# Shaping an antibody interface against a Ligilactobacillus replisome organizer

The surface this antibody Fv covers on the Ligilactobacillus replisome organizer is a patchwork of helices and loops, with acidic and polar side chains set among leucines and valines.

Target sequence: MARKRMISREVIETDNFYSLSKDAQALYLHLNINADDDGFVDNALMTCRMLGIKIAAINELVTLGYLIKVNNGVYLIRHWLLNNNKIPNDRYKESIYKEFLDNNIIYDEESENKIYELREPEEQEQDKH

Starting design: VH: QVQLVQSGAEVKKPGASVKVSCKASGYTLTNVLMHWVRQAPGQGLEWMGYIGPDPSITKYAQNFQDRVTMTRDTSISTAYMELSRLRSDDTAVYYCARGRVNSIHPRTMDYWGQGTTVTVSS VL: DIVMSQSPSSLSASVGDRVTITCKSSQSTGGNILYPRQIAWYQQKPGKSPKLLIYWLHRRASGVPDRFSGSGSGTDFTLTISSLQPEDFATYYCQQGDGPVTFGQGTKLEIK

Modelled complex:
Amino acid sequence: MARKRMISREVIETDNFYSLSKDAQALYLHLNINADDDGFVDNALMTCRMLGIKIAAINELVTLGYLIKVNNGVYLIRHWLLNNNKIPNDRYKESIYKEFLDNNIIYDEESENKIYELREPEEQEQDKH
Amino acid sequence: QVQLVQSGAEVKKPGASVKVSCKASGYTLTNVLMHWVRQAPGQGLEWMGYIGPDPSITKYAQNFQDRVTMTRDTSISTAYMELSRLRSDDTAVYYCARGRVNSIHPRTMDYWGQGTTVTVSS
Amino acid sequence: DIVMSQSPSSLSASVGDRVTITCKSSQSTGGNILYPRQIAWYQQKPGKSPKLLIYWLHRRASGVPDRFSGSGSGTDFTLTISSLQPEDFATYYCQQGDGPVTFGQGTKLEIK
């Protein structure tokens, strides 16, 4: 069953996004449609194959800050909460990767900072003594 | 213990080329931008461009686009910036700088090389 | 390219003073909320490489003291040092990262 997803003009209509390769721009749009309700995508390699584009486009999106690499084959759309409206609780399907969000990601759904970010490593806490 | 170590000072004549190296250690160069920034004596910072882990991920500042070439050799964790057709006003300190890893802003530079002085004089 | 204009070009202040450095971008905010957040601030001491202080408009880089803070919106951005210390003698640069990177021309801070 096909699902509809939104994409924010705030992400797409920027010089940074326009400077991506055409393959990376196309891949991003497809990954945004394919993402689960938390913004995880586990079919990025298959999507590249179906589009006839190289894996380098995934690396481009990670390097330029559009994707967070979770593991081999799993990625998180960094602007997910900016792109897509909050899904009502009765329709929300929690990602099987939700533990990664809880343990590794800082975000705030209620503010203008709707961007997934990796937590700083805890080793810095030891230097504060 | 991220370190960026640059090649030594160079003296060049107008019309020559210079190639500055930047060797990275303390991290893996995958999915990371390397920026190049210069600073003329007594002047501010001027961005020259960046290169990514894939050569297709390269962007040059407009003022340098026809004279600069950025390359890298991942086997030795080294990035290069070559500036051709040198002029006296290219006299500056040239820095490499790493883009923030795993960040929304890889155009923010968290670690800098020590700088390489290039002097262009007849 | 977006031009970043810093003010003042230089200033002198005493230890313990509150210092504010301003940076203005040539591009208005429009409606793009990501643009104002692509601001960073760097510190450069004489003879040294620049050091990242603030990224993403207001976030301190690792090891940066709490007295440094960044703020702003639209085209107007500020770096504030709440209680100036002797080690804060340096030149400060703002930077924007939407499209080609551009820096402000710098603000030289001298400690009395």

Numbering runs sequentially along each chain, without an antibody scheme. The heavy chain rests on the target helix bearing E60, T63 and L64, the light chain covers target E10, V11 and N16, and both reach the target's E112 to E120 stretch.

All structures and binding outcomes here are computed, not measured. Each mutant is built on the best design so far, the incumbent, and compared with it.

## 1. Heavy-chain I104A

Heavy-chain I104, in CDR-H3, lies against target R78, H79 and I115. The predicted effect of I104A is to improve binding, and the change is kept. Alanine retains only the R78 contact, which suggests that the branched isoleucine crowds this spot.

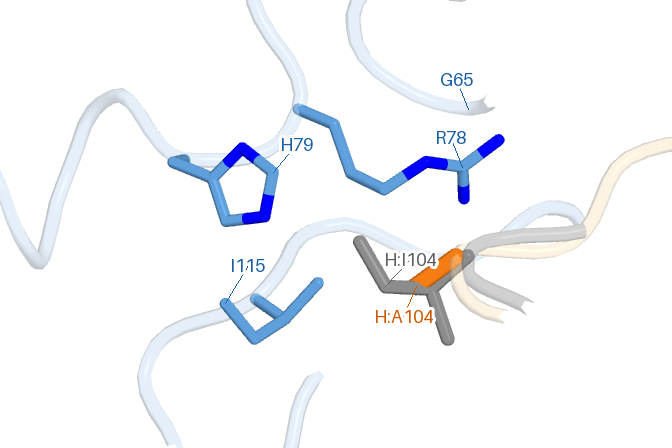
Heavy-chain I104A, with the old side chain gray, the new one orange, and target G65, R78, H79 and I115 blue. Each close-up shows one of several predicted models, with close polar atoms joined by dashes; the discussion ignores those that don't recur across predictions.

## 2. Light-chain D98L

Light-chain D98, in CDR-L3, hydrogen-bonds to the backbone of target N16 but sits near the like charge of target D15. Carrying D98L, the binder is predicted to bind like the incumbent, so aspartate stays.

Leucine only grazes those residues, and light-chain G99 loses its bond to target N16, while heavy-chain K59 gains one to target S19. Relief from repulsion may roughly offset the lost bonds.

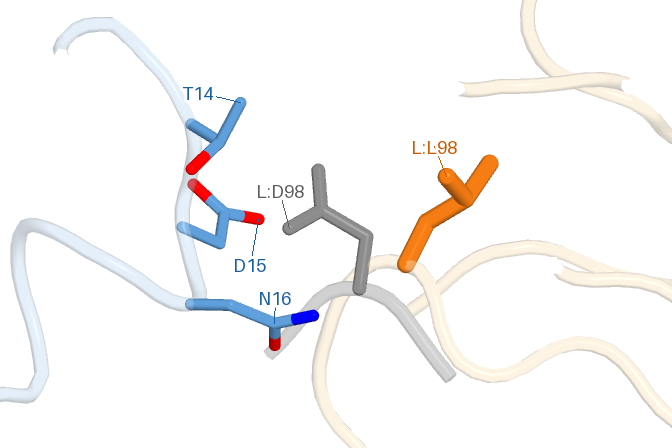
Light-chain D98L beside target T14, D15 and N16.

## 3. Light-chain I33G

Light-chain I33, in CDR-L1, hydrogen-bonds through its backbone to target E10. With I33G, predicted affinity stays about level, and isoleucine remains. Glycine makes no lasting contact, so this bond seems dispensable in the current design.

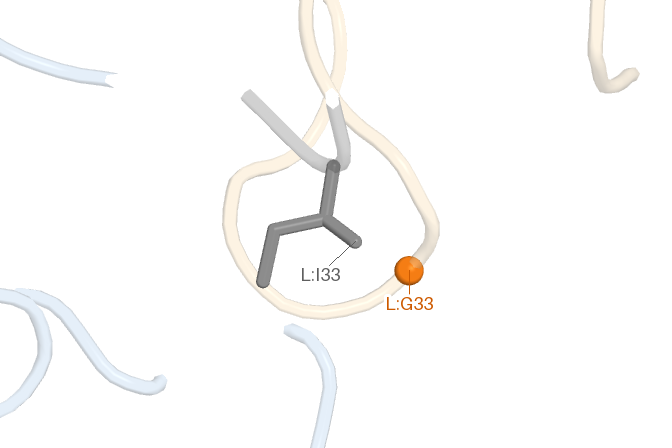
Light-chain I33G, with the old binder laid onto the new pose.

## 4. Light-chain I33P

Proline now replaces the same isoleucine, whose backbone bonds to target E10. The prediction flags I33P as possibly neutral for affinity, and the incumbent stands. Proline, which has no backbone NH, rests against target E10 without the bond, again suggesting some tolerance here.

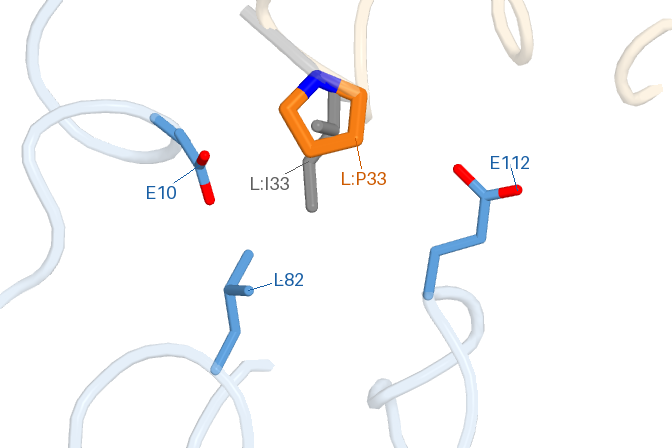
Light-chain I33P among target E10, L82 and E112.

## 5. Heavy-chain N31S

Heavy-chain N31, in CDR-H1, hydrogen-bonds to target T63. The N31S mutant is modelled to bind about as tightly as the incumbent and is set aside. The shorter serine merely brushes target N59 and T63, so the bond probably adds little over hydrogen bonding to water.

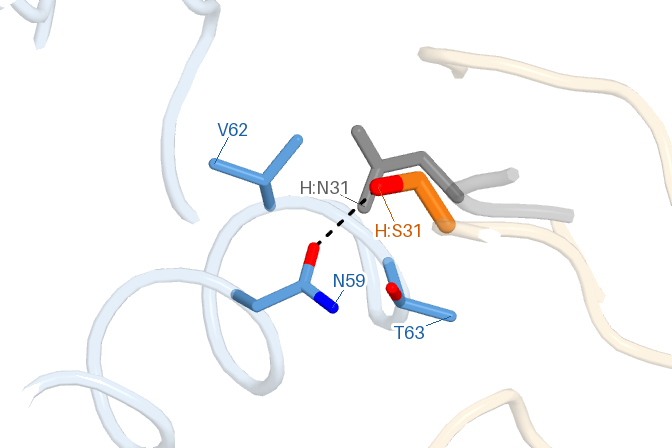
Heavy-chain N31S near target N59, V62 and T63.

## 6. Light-chain Y35K

Light-chain Y35, in CDR-L1, has no consistent partner on the target. What Y35K does to predicted binding is improve it, and the change joins heavy-chain I104A.

Lysine settles against target T14, although light-chain N32 stops packing against target E10. A flexible, positive side chain plausibly suits a stretch carrying target E10, E13 and D15, even though no salt bridge appears.

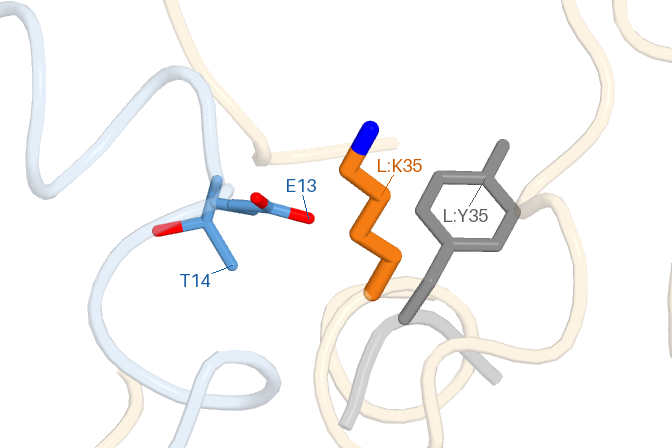
Light-chain Y35K beside target E13 and T14.

## 7. Light-chain K35E/Q38N

Light-chain K35 leans on target T14, while light-chain Q38 skims target N16. With K35E/Q38N, the binder is expected to bind worse than the incumbent, and neither change is kept.

Neither new residue holds a contact, and hydrogen bonds to target E10, D15 and N16 disappear elsewhere. Glutamate may be repelled by this acidic stretch, but its effect cannot be separated from that of Q38N.

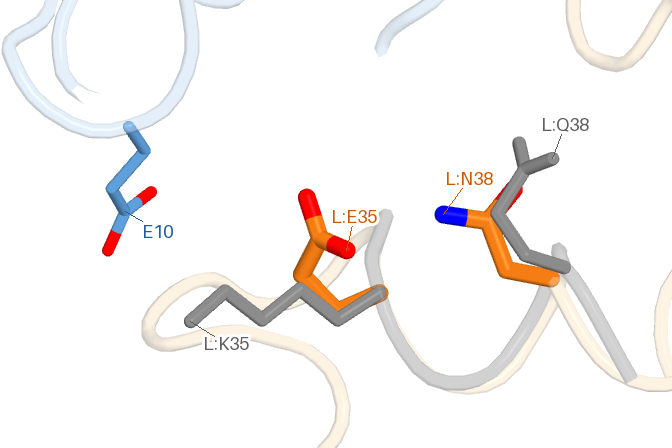
Light-chain K35E/Q38N near target E10, with the old binder laid onto the new pose.

## 8. Light-chain R37E/G99V

Light-chain R37 lies against target N113, and the backbone of light-chain G99 bonds to target N16. With R37E/G99V, predicted affinity falls sharply, so the pair is dropped.

Valine keeps the backbone bond, but glutamate loses touch with the target. The binder shifts, and CDR-L1 gives up contacts with target E10 and V11. Charge reversal near target E112 is a plausible cause, though valine could also strain CDR-L3.

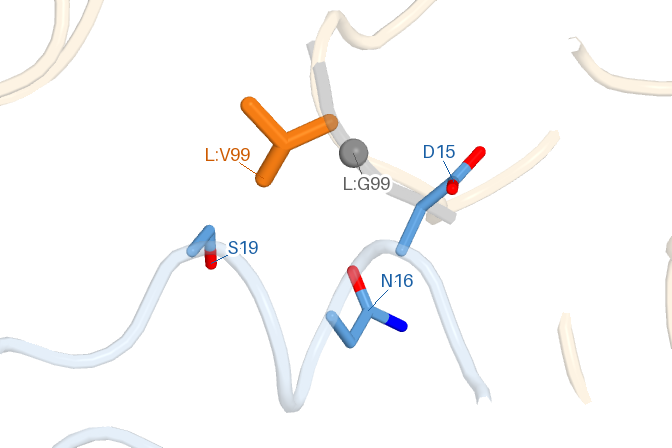
Light-chain G99V beside target D15, N16 and S19.

## 9. Light-chain N32R/L34T

Light-chain N32 bonds to the backbone of target E10, and light-chain L34 nestles among target V11, H79 and L82. N32R/L34T is flagged for a large predicted loss of affinity, and the incumbent stays.

Arginine lands near the like charge of target R9, while threonine only grazes target R9, E10 and T14. Light-chain K35 trades target T14 for a salt bridge with target E112. Repulsion and lost hydrophobic packing may both contribute.

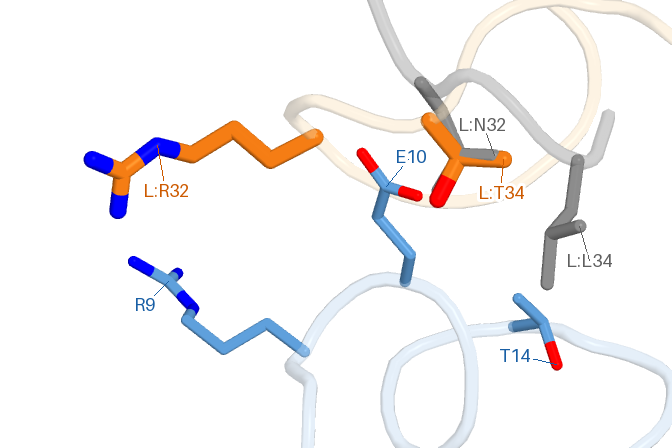
Light-chain N32R/L34T near target R9, E10 and T14, with the old binder laid onto the new pose.

## 10. Light-chain H58D/P100S

Neither light-chain H58, in CDR-L2, nor light-chain P100, in CDR-L3, maintains contact with the target. The H58D/P100S mutant is predicted to bind more tightly than the incumbent, and both changes are carried forward.

The new residues make no stable contact either. Elsewhere, light-chain N32 gains a bond to the backbone of target E13 and light-chain I33 meets target E112, while heavy-chain R107 stops packing against target N16. The benefit may come from loop adjustment, but cannot be assigned to either change.

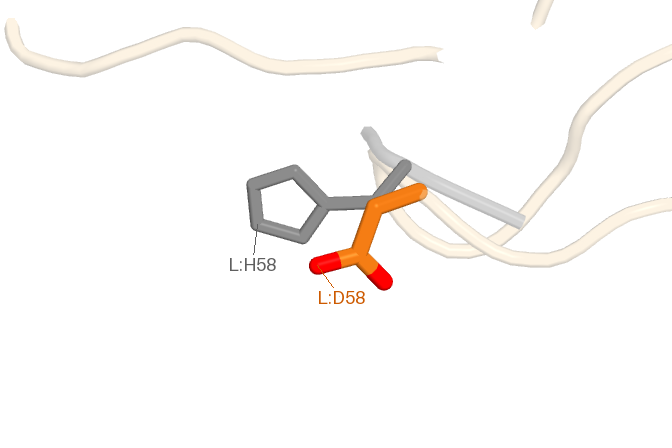
Light-chain H58D, with no target residue close enough to draw.

## 11. Light-chain I33N/Q38S

Light-chain I33 now touches target E10 and E112 and keeps its backbone bond to the former; light-chain Q38 brushes target N16. Carrying I33N/Q38S, the binder is predicted to bind far worse, and the pair is discarded.

Asparagine holds no contact, while serine still skims target N16. Light-chain N32 loses its bonds to the target backbone, and light-chain L34 leaves target V11. Since glycine and proline are tolerated at light-chain position 33 in an earlier incumbent, losing isoleucine alone is a doubtful explanation. The glutamine may support the loop, or asparagine may distort it.

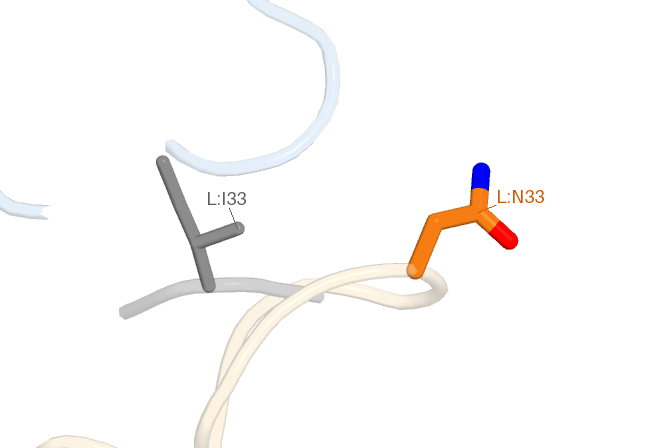
Light-chain I33N, with the old binder laid onto the new pose.

## 12. Light-chain R37S

Light-chain R37, which rests on target N113, now changes alone. With R37S, affinity is expected to decrease, so arginine stays. Serine makes no lasting contact, suggesting that arginine's reach, and perhaps its charge, suits this acidic target loop.

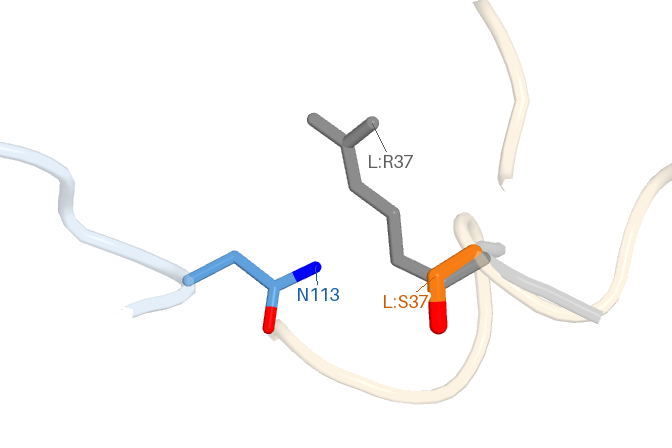
Light-chain R37S beside target N113.

## 13. Heavy-chain D54G

Heavy-chain D54, in CDR-H2, just reaches target A56. The prediction marks D54G as making little difference to affinity, and it is not adopted. Glycine loses that marginal contact, which probably contributes little, while light-chain Q27 gains a bond to target D15.

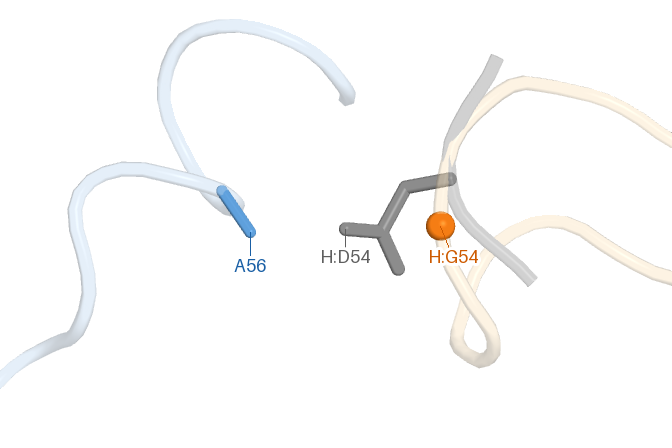
Heavy-chain D54G near target A56.

## 14. Heavy-chain Y111V

Heavy-chain Y111, at the end of CDR-H3, has no regular target partner. The Y111V mutant is computed to bind about as tightly as the incumbent, which stands.

Valine has no partner either. CDR-H2 gains contacts with target N59, while some heavy-chain packing against target V62, L64 and L118 is lost, possibly an even trade.

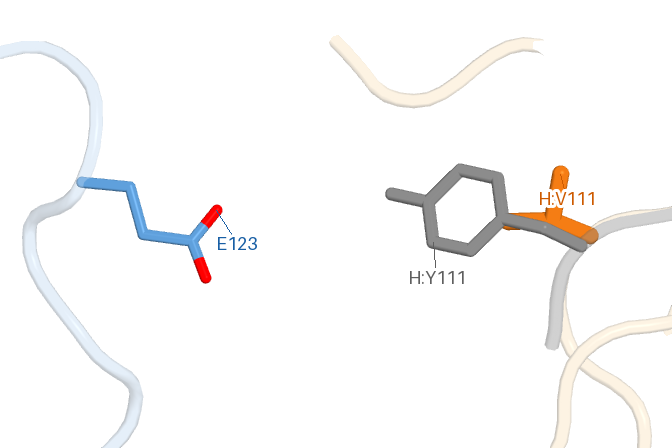
Heavy-chain Y111V with target E123.

## 15. Heavy-chain R98Q/light-chain R37T

Heavy-chain R98, at the base of CDR-H3, makes no sustained target contact, whereas light-chain R37 meets target N113. The predicted effect of R98Q/R37T is to reduce binding greatly, and neither is kept.

Glutamine remains out of contact, and threonine scarcely reaches target N113. The binder shifts, and CDR-L1 loses hydrogen bonds to target E10 and E13. Shortening light-chain R37 probably contributes, as with serine, and heavy-chain R98 may help shape its own loop.

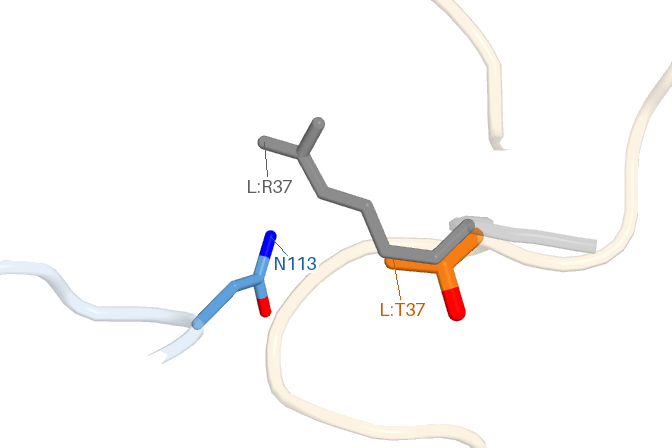
Light-chain R37T beside target N113.

## The resulting design

The best design is mutant 10, carrying heavy-chain I104A and light-chain Y35K/H58D/P100S. It is predicted to bind far better than the start, with a confidently modelled interface.

Final design: VH: QVQLVQSGAEVKKPGASVKVSCKASGYTLTNVLMHWVRQAPGQGLEWMGYIGPDPSITKYAQNFQDRVTMTRDTSISTAYMELSRLRSDDTAVYYCARGRVNSAHPRTMDYWGQGTTVTVSS VL: DIVMSQSPSSLSASVGDRVTITCKSSQSTGGNILKPRQIAWYQQKPGKSPKLLIYWLDRRASGVPDRFSGSGSGTDFTLTISSLQPEDFATYYCQQGDGSVTFGQGTKLEIK

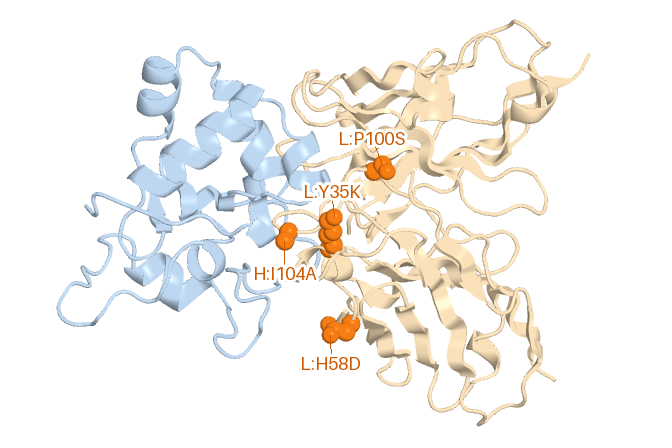
The whole final complex, with the target pale blue, the binder pale orange, and side chains that differ from the start as orange spheres.

## What this target wants

The predictions favor a CDR-L1 seated along target E10 to T14, since every large loss disturbs contacts there. In the light chain, that means hydrogen-bonding N32, hydrophobic L34 against target V11 and L82, and long, positive K35 and R37 at target T14 and N113. Of these, only positions 35 and 37 are tested singly. The CDR-L3 backbone and heavy-chain R107 bond to target N16.

The models also place nonpolar heavy-chain L33, I57 and P106 around target L64, with salt bridges from heavy-chain R100 to target E120 and light-chain R59 to target E117, though no mutant probes these. Alanine is favored over isoleucine at heavy-chain position 104, and light-chain D58 and S100 are favored as a pair.

The predictions argue against shortening light-chain R37. Paired changes also suggest avoiding acids at light-chain positions 35 and 37, positive charge beside target R9, a small polar replacement for light-chain L34, and changes to light-chain Q38 or heavy-chain R98, which may matter despite making little or no contact.